Reading the interface between a nanobody and IscX

The target is the bacterial FeS assembly protein IscX: MELKWDQAEEIAEVLAENHPGLNPLQARFTDLRQWVIDLDEFGDEPSAASEGKLEAIQMAWHELYKENGGE

The starting binder is a nanobody, numbered sequentially along its chain: QVQLVETGGGLVQPGGSLRLSCAASGFTVSKYSMGWARQVPGKGLEWVSRILRGDFKLYQDSVKGRFTISRDNAKSTVYLQMNSLKPEDTAVYYCAKFGYSPGEGEPLWGQGTQVTVSS

Predicted complex (target, then binder):
Amino acid sequence: MELKWDQAEEIAEVLAENHPGLNPLQARFTDLRQWVIDLDEFGDEPSAASEGKLEAIQMAWHELYKENGGE
Amino acid sequence: QVQLVETGGGLVQPGGSLRLSCAASGFTVSKYSMGWARQVPGKGLEWVSRILRGDFKLYQDSVKGRFTISRDNAKSTVYLQMNSLKPEDTAVYYCAKFGYSPGEGEPLWGQGTQVTVSS
């Protein structure tokens, strides 16, 4: 399975599944990066992470959080 | 109530094809990641395929190129098209729905459908 850093929406979906109910704005970027790298579905270079890519993932995850946690 | 019902299993010869269906009710299929897992005799449960809410598709390496996951949102149904079947594909196949809310730490599973690939 091969998610890449540029696939913020797909990565966020899998992270939300693995961390149900977690508010992604509370996650440290160091934790967020490690959670992405540790996904079985992830298949990109760990060193290719950037603040911008992590921020995009966090924001996409936050949208899911609002859709499911803000009921 | 949320419910998943798998159909389409059966006995097929090696090299054959089957199409599994997962009829979903009680939720909007397009809003959730859906998937297929299988229980192989003598082994644990293993993931086969996922379809994410944006229709991005993921496959276990052993089924890539042979299996195709899809969904028909109008019919609330997820499919697994299985081609070039091998005896190693023999298993009970389960449909799964993933959730994102507190208390949804485990997928919701269907009851399963048996697939047997044998001469």
């Amino acid at each position: 399975m091969e998610l890449k850093w540029d696939q913020a929406e797909e990565i966020a979906e899998v992270l939300a599944e693995n961390h149900p109910g977690l508010n992604p704005l509370q996650a440290r970027f160091t934790d967020l990066r490690q959670w992405v790298i540790d996904l079985d579905e992830f298949g990109d270079e760990p060193s290719a992470a950037s603040e911008g890519k992590l921020e995009a993932i966090q924001m996409a995850w936050h949208e899911l959080y609002k859709e499911n946690g803000g009921e | 109530q949320v419910q998943l019902v798998e159909t389409g299993g059966g006995l097929v010869q090696p090299g054959g094809s089957l199409r599994l269906s997962c009829a979903a009710s009680g939720f909007t299929v397009s809003k959730y990641s859906m998937g297929w897992a299988r229980q192989v005799p003598g082994k644990g449960l293993e993931w086969v395929s996922r379809i994410l809410r944006g229709d991005f598709k993921l496959y276990q390496d052993s089924v890539k190129g042979r299996f195709t996951i899809s969904r028909d949102n109008a019919k609330s149904t997820v499919y697994l098209q299985m081609n070039s079947l091998k005896p190693e594909d023999t298993a009970v196949y389960y449909c799964a729905k993933f959730g994102y809310s507190p208390g949804e730490g485990e997928p919701l599973w269907g009851q399963g459908t048996q697939v047997t690939v044998s001469s």

All structures and binding outcomes here are computed predictions, and none has been measured.

Does the binder lose affinity with phenylalanine in place of Gly99 and histidine in place of Tyr100?

Prediction: Yes, much affinity is lost. In the starting design, which remains the parent, Tyr100 of CDR3 hydrogen-bonds to target Glu13 and rests against Ala16, Glu17 and Asn68. The variant cannot be placed reliably. Histidine may cover that patch poorly, or phenylalanine may crowd the loop.

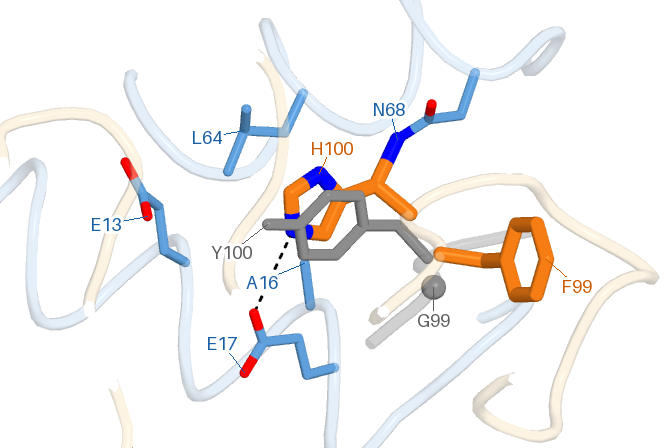
Histidine 100 and phenylalanine 99 near target Glu13, Glu17 and Asn68, with old side chains gray, new ones orange and target residues blue. Throughout, dashed lines are the polar contacts of just the one model drawn; only those that persist from model to model count as bonds in the text.

Does lysine in place of Tyr100's distant neighbor Phe56, over in the binder's CDR2, cost us anything in binding?

Prediction: Yes, a great deal. The parent's ring lies against target Leu3, Gln7 and Glu10, whereas the variant finds no dependable pose. Despite the nearby glutamate, this spot seems to need a broad packing surface more than a positive charge.

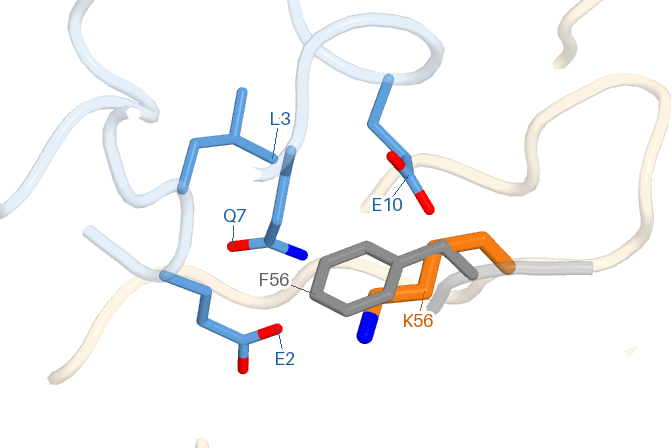
Lysine in place of Phe56, beside target Leu3, Gln7 and Glu10.

What do phenylalanine in place of Leu52, glutamine in place of Arg53, isoleucine in place of Phe56 and alanine in place of Gly99 do to the strength of the complex?

Prediction: They weaken it greatly, leaving its geometry uncertain. Binder Leu52 normally sits against target Glu10 and Glu13, while Arg53 forms a salt bridge to target Glu67. Neutral glutamine cannot preserve that bridge, although any of these changes could contribute.

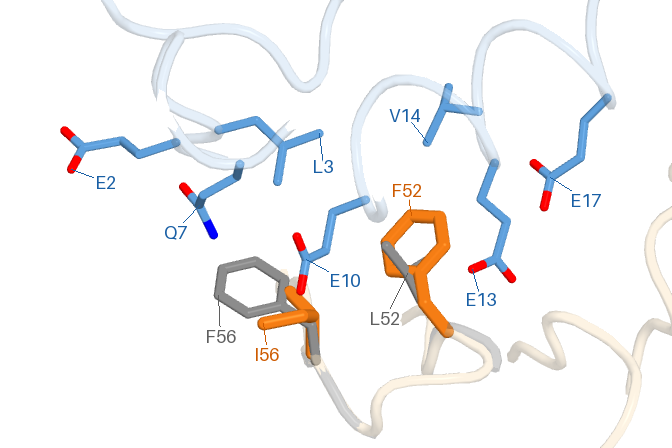
Isoleucine 56 and phenylalanine 52, overlaid on the parent's pose near target Leu3, Glu10 and Glu13.

Is binding hurt or helped by isoleucine in place of Leu52, methionine in place of Leu58, arginine in place of Tyr100 and methionine in place of Glu104?

Prediction: It is hurt, and no clear pose emerges. In the parent, Leu58 meets target Met1, Leu3 and Glu41, while Glu104 only grazes target Pro20. Reshaping the packing at binder positions 52, 58 and 100 together may outweigh a more attractive charge.

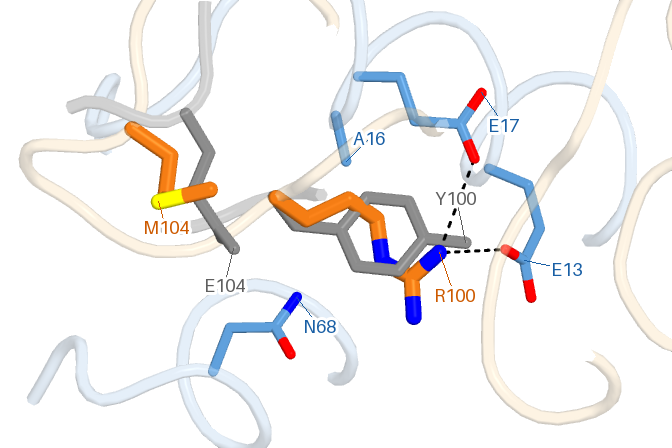
Arginine 100 and methionine 104, with target Glu13, Glu17 and Asn68.

Could histidine in place of Arg50, tryptophan in place of Arg53 and arginine in place of both Leu52 and Gly54 give the binder a tighter hold?

Prediction: No, a far looser one, without a reliable pose. The parent's Arg50 pairs with target Glu17 and Glu41, and its Arg53 with Glu67. Arginines elsewhere in CDR2 do not rescue the variant, suggesting that the placement of charge matters.

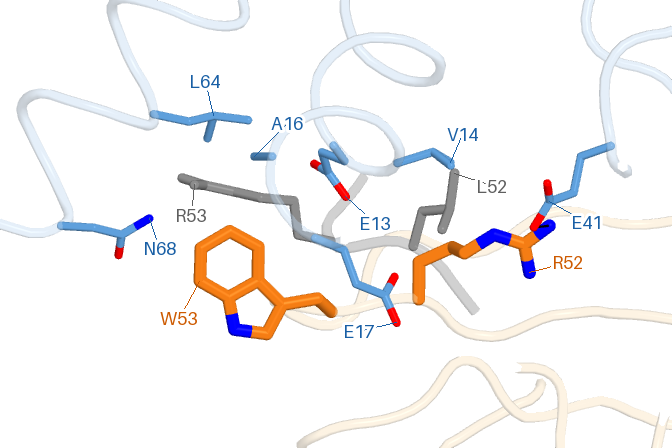
Arginine 52 and tryptophan 53, with target Glu13, Glu17 and Glu41.

Would you keep or drop a variant with arginine in place of Leu52, lysine in place of Gly99, leucine in place of Tyr100 and phenylalanine in place of Glu104?

Prediction: Drop it; binding suffers badly. Leucine cannot make tyrosine's hydrogen bond to target Glu13, and lysine may be too large for the glycine's position. With no trustworthy pose, the cause stays open.

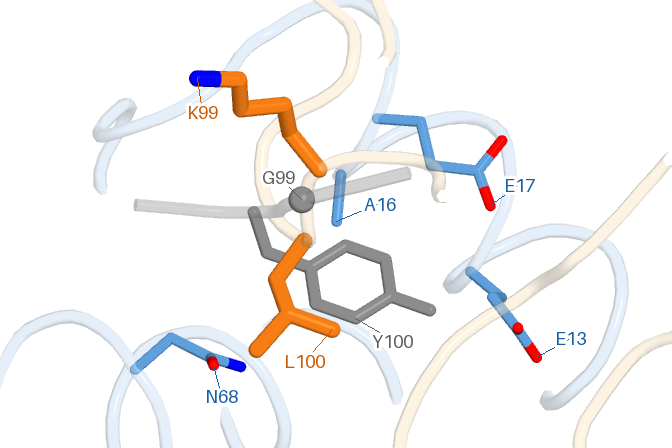
Leucine 100 and lysine 99, overlaid on the parent's pose near target Glu13, Ala16 and Glu17.

Does the binder lose affinity with lysine in place of Ser33 and phenylalanine in place of Pro102?

Prediction: Yes, heavily. The parent's Ser33, in CDR1, hydrogen-bonds to target Glu17, and its Pro102 touches target Gly21. Both replacements are bulkier and may not fit, though the variant's contacts are unresolved.

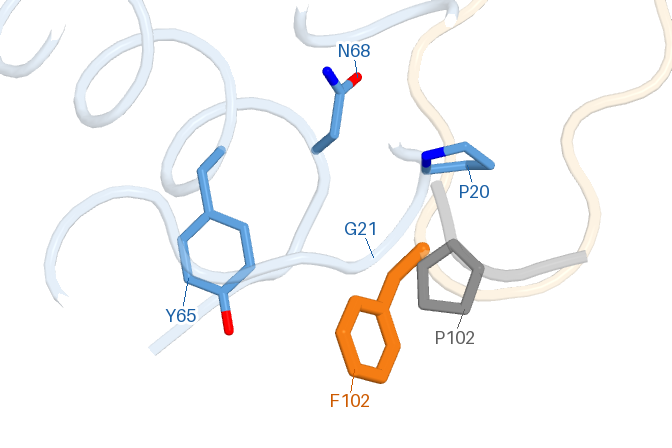
Phenylalanine in place of Pro102, with target Pro20, Gly21 and Tyr65.

Does asparagine in place of both Arg50 and Tyr100 cost us anything?

Prediction: Yes, binding falls sharply and the pose becomes uncertain. Short, neutral asparagine cannot form arginine's salt bridges and is unlikely to span the surface that tyrosine covers.

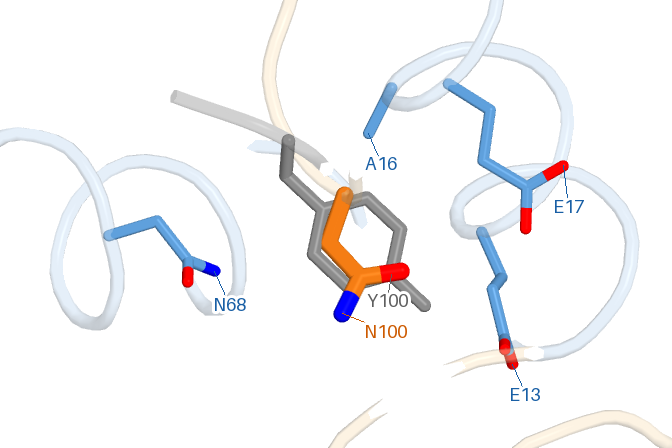
Asparagine 100, overlaid on the parent's pose near target Glu13, Glu17 and Asn68.

What do isoleucine in place of Phe98 and methionine in place of Tyr100 do to the strength of the complex?

Prediction: Nothing notable, so the parent stays. Isoleucine retains the contact with target Glu17. Methionine gives up hydrogen bonds to target Glu13 and the Gly21 backbone, but keeps Ala16, Glu17 and Asn68 and reaches Leu64. Binder Ser33 and Arg53 gain polar contacts with Glu13, which may compensate.

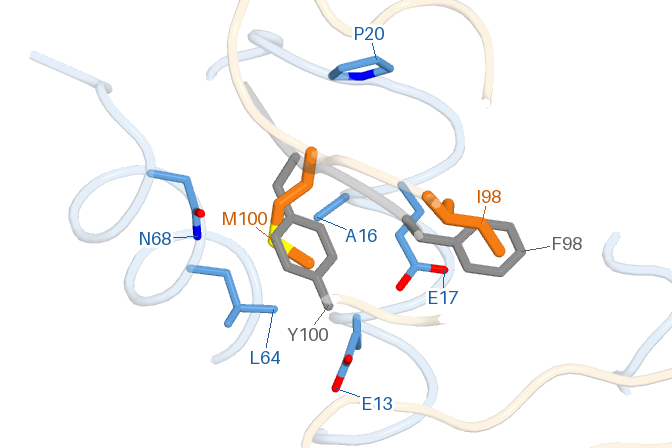
Methionine 100 and isoleucine 98, with target Ala16, Glu17 and Leu64.

Could lysine in place of Gly54 and methionine in place of Tyr100 give a tighter hold?

Prediction: Yes, a tighter hold, and this becomes the parent. Where glycine has no lasting contact, Lys54 forms a salt bridge to target Glu9. Met100 again trades hydrogen bonds for packing that extends to target Leu64. Since methionine also appears in the preceding neutral trial, the new bridge is a plausible explanation, but neither change is tested alone.

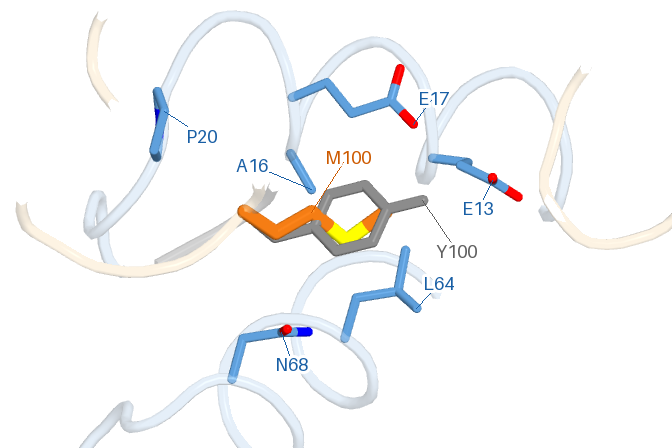
Methionine in place of Tyr100, among target Glu13, Ala16, Leu64 and Asn68.

Would you keep or drop tryptophan in place of Phe56 together with valine in place of Phe98?

Prediction: Drop them; binding suffers greatly. The binder adopts a different pose. Its residue 56 leaves target Met1, Leu3 and Glu10 for Glu55, Ala56 and Met59, and its residue 98 leaves target Glu17 to brush Phe29. The original site apparently accommodates this pair poorly.

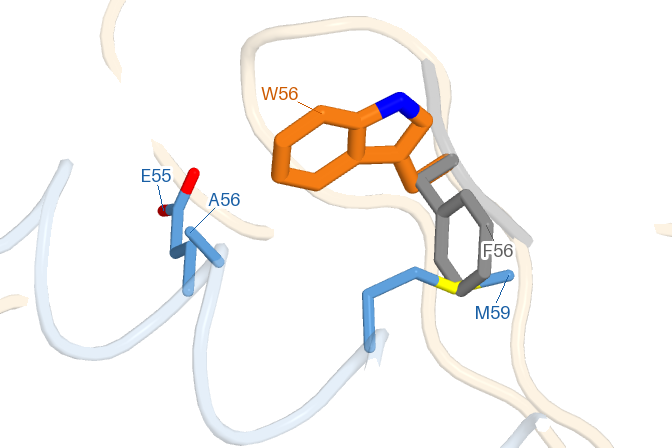
Tryptophan in place of Phe56 near target Glu55, Ala56 and Met59, with the parent laid onto the variant's pose.

Does the binder lose affinity with aspartate in place of Phe56 and threonine in place of Gly99?

Prediction: Yes, the loss is large, and no pose is convincing. Aspartate removes the ring and may repel target Glu10. Branched threonine may also strain the loop where glycine skims target Ala16, Glu17 and Pro20.

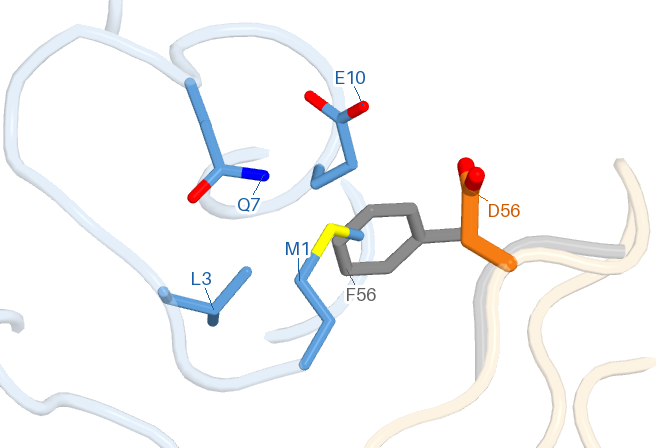
Aspartate in place of Phe56, with target Met1, Leu3 and Glu10.

Does proline in place of Ser33 cost us anything in binding?

Prediction: Yes, this change alone costs a lot. In the current parent, serine hydrogen-bonds to target Glu13 and Glu17. Proline cannot donate such bonds and restricts the backbone, either of which could explain why the variant fails to settle on the target.

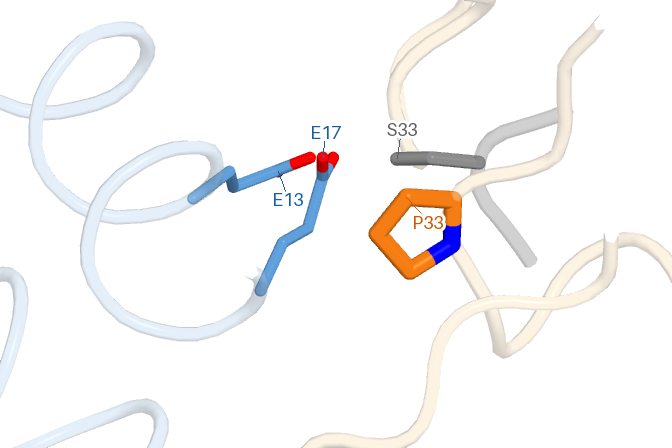
Proline in place of Ser33, beside target Glu13 and Glu17.

What does lysine in place of Glu106 do to the strength of the complex?

Prediction: It strengthens it, and the change is carried forward. Neither residue at this CDR3 position touches the target steadily, so reversing the charge may act at a distance on the acidic surface. Nearby contacts also shift: binder Trp47 gains a hydrogen bond to the backbone of target Asp40, while binder Ser33 loses its bond to Glu13.

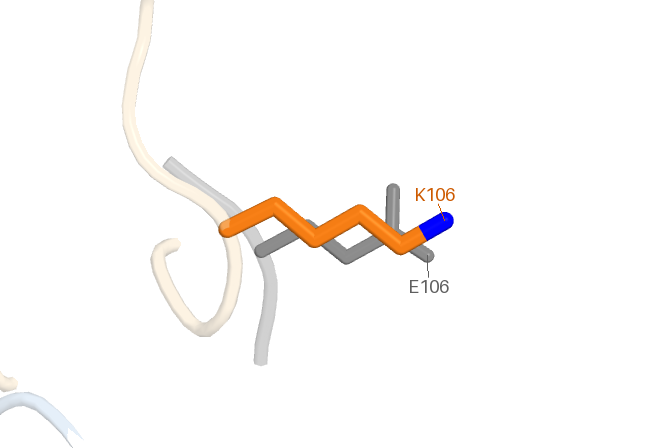
Lysine in place of Glu106, with no target residue close enough to draw.

Does lysine in place of Ser101 hurt or help binding?

Prediction: Neither, and the parent is retained. Serine lightly touches target Pro20 and Asn68, while the longer lysine rests against Asn68. A fuller contact evidently need not improve predicted binding.

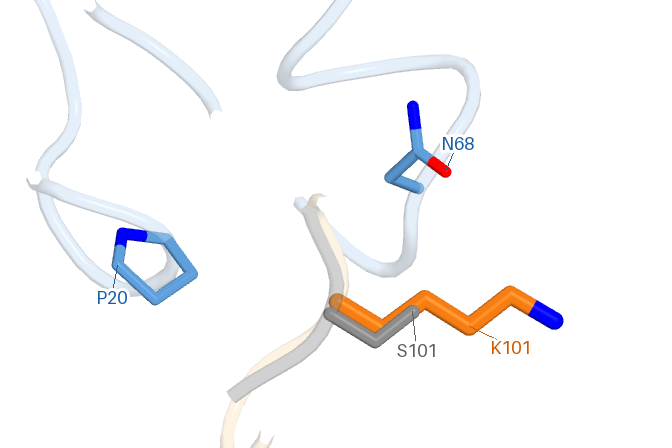
Lysine in place of Ser101, near target Pro20 and Asn68.

Could tyrosine in place of Phe56, serine in place of Gly99, alanine in place of Pro102 and leucine in place of Lys106 give a tighter hold?

Prediction: No, a looser one. Tyrosine adds a hydrogen bond to target Gln7 but loses Met1, and binder positions 99 and 102 still make only glancing contact. These contacts do not clearly explain the decline; losing the positive charge at 106 may contribute.

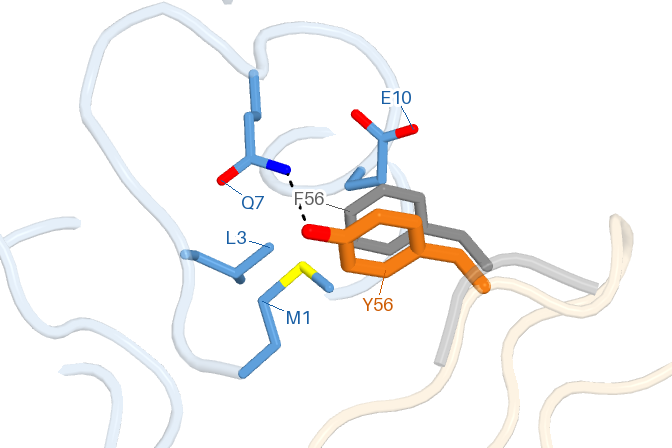
Tyrosine in place of Phe56, with target Met1, Gln7 and Glu10.

Would you keep or drop phenylalanine in place of Leu58, proline in place of Phe98, lysine in place of Ser101 and alanine in place of Pro102?

Prediction: Drop them; binding suffers severely. Phe58 keeps target Leu3 and Glu41 but loses Glu2, Pro98 still meets target Glu17, and binder Trp47 lets go of target Asp40 and Glu41. Such shifts hardly explain so large a loss, and moving a proline within CDR3 may strain the loop.

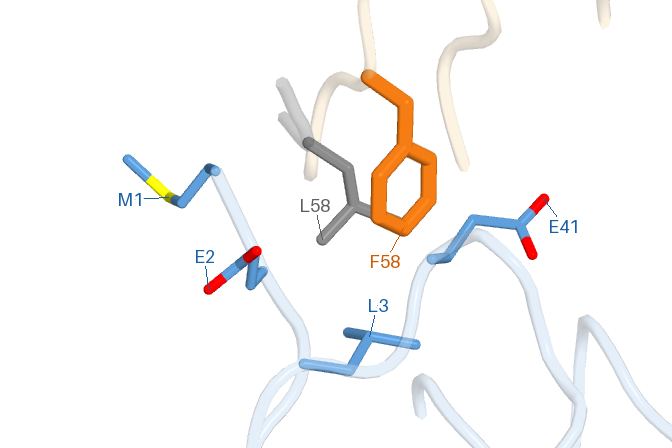
Phenylalanine in place of Leu58, with target Glu2, Leu3 and Glu41.

Does the binder lose affinity with tyrosine in place of Phe56, serine in place of Gly99, lysine in place of Ser101 and isoleucine in place of Pro107?

Prediction: No, it gains affinity and becomes the parent. Tyr56 hydrogen-bonds to target Gln7 while its ring lies against Leu3 and Glu10. Ser99 and Lys101 only skim the target, and Ile107 has no steady contact. The same tyrosine and serine occur in an earlier losing trial, so the gain seems to depend on the combination, which here preserves Pro102 and Lys106.

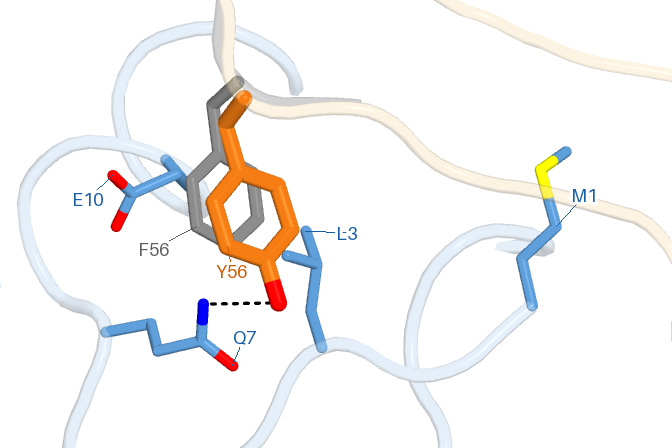
Tyrosine in place of Phe56, beside target Leu3, Gln7 and Glu10.

Do valine in place of Leu52, glutamate in place of Tyr56 and tyrosine in place of both Arg53 and Leu58 cost us anything?

Prediction: Yes, much binding is lost, along with any reliable pose. Removing Arg53 forfeits salt bridges to target Glu13 and Glu67, and glutamate would put a negative charge beside target Glu10. Altered packing at binder positions 52 and 58 may add to the damage.

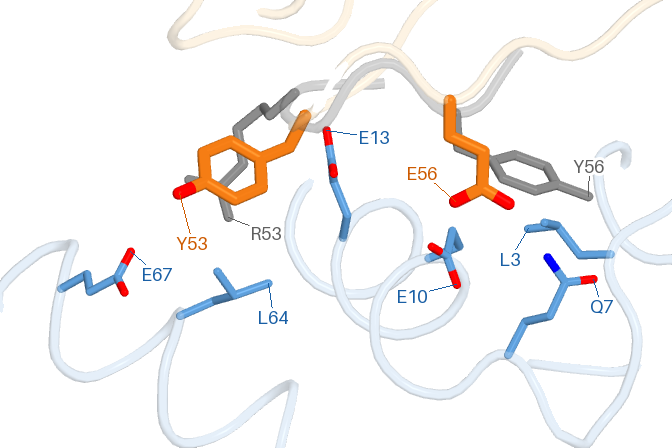
Tyrosine 53 and glutamate 56, overlaid on the parent's pose near target Glu10, Glu13 and Glu67.

The best design, predicted to bind far better than the start, carries Lys54, Tyr56, Ser99, Met100, Lys101, Lys106 and Ile107: QVQLVETGGGLVQPGGSLRLSCAASGFTVSKYSMGWARQVPGKGLEWVSRILRKDYKLYQDSVKGRFTISRDNAKSTVYLQMNSLKPEDTAVYYCAKFSMKPGEGKILWGQGTQVTVSS

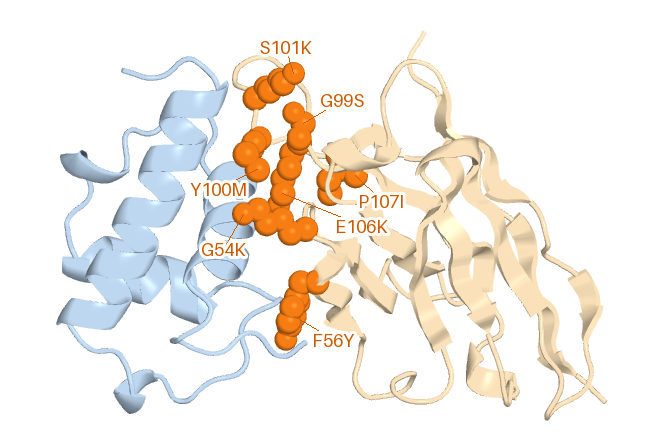
The final complex, with the target pale blue, the binder pale orange and side chains that differ from the start as orange spheres.

The predictions favor a binder that meets this acidic surface with well-placed positive charges. CDR2 supplies Arg50 for target Glu17 and Glu41, Arg53 for target Glu13 and Glu67, and Lys54 for target Glu9. Lysine is also favored at binder position 106, which in the final model touches target Glu17 and hydrogen-bonds to Asn18.

Around those charges, the predictions favor close packing: phenylalanine or tyrosine at 56 against target Leu3 and Glu10, with leucines at 52 and 58. In CDR3, they favor methionine or tyrosine at 100 against target Ala16, Glu17 and Asn68, phenylalanine or perhaps isoleucine at 98, a small residue at 99 and proline at 102.

The clearest things to avoid are lysine at binder position 56 and proline in place of Ser33, each predicted to be harmful alone. Acidic residues at 56, bulk at 99 and removal of Arg50 or Arg53 also look unfavorable, though that evidence comes only from combined changes.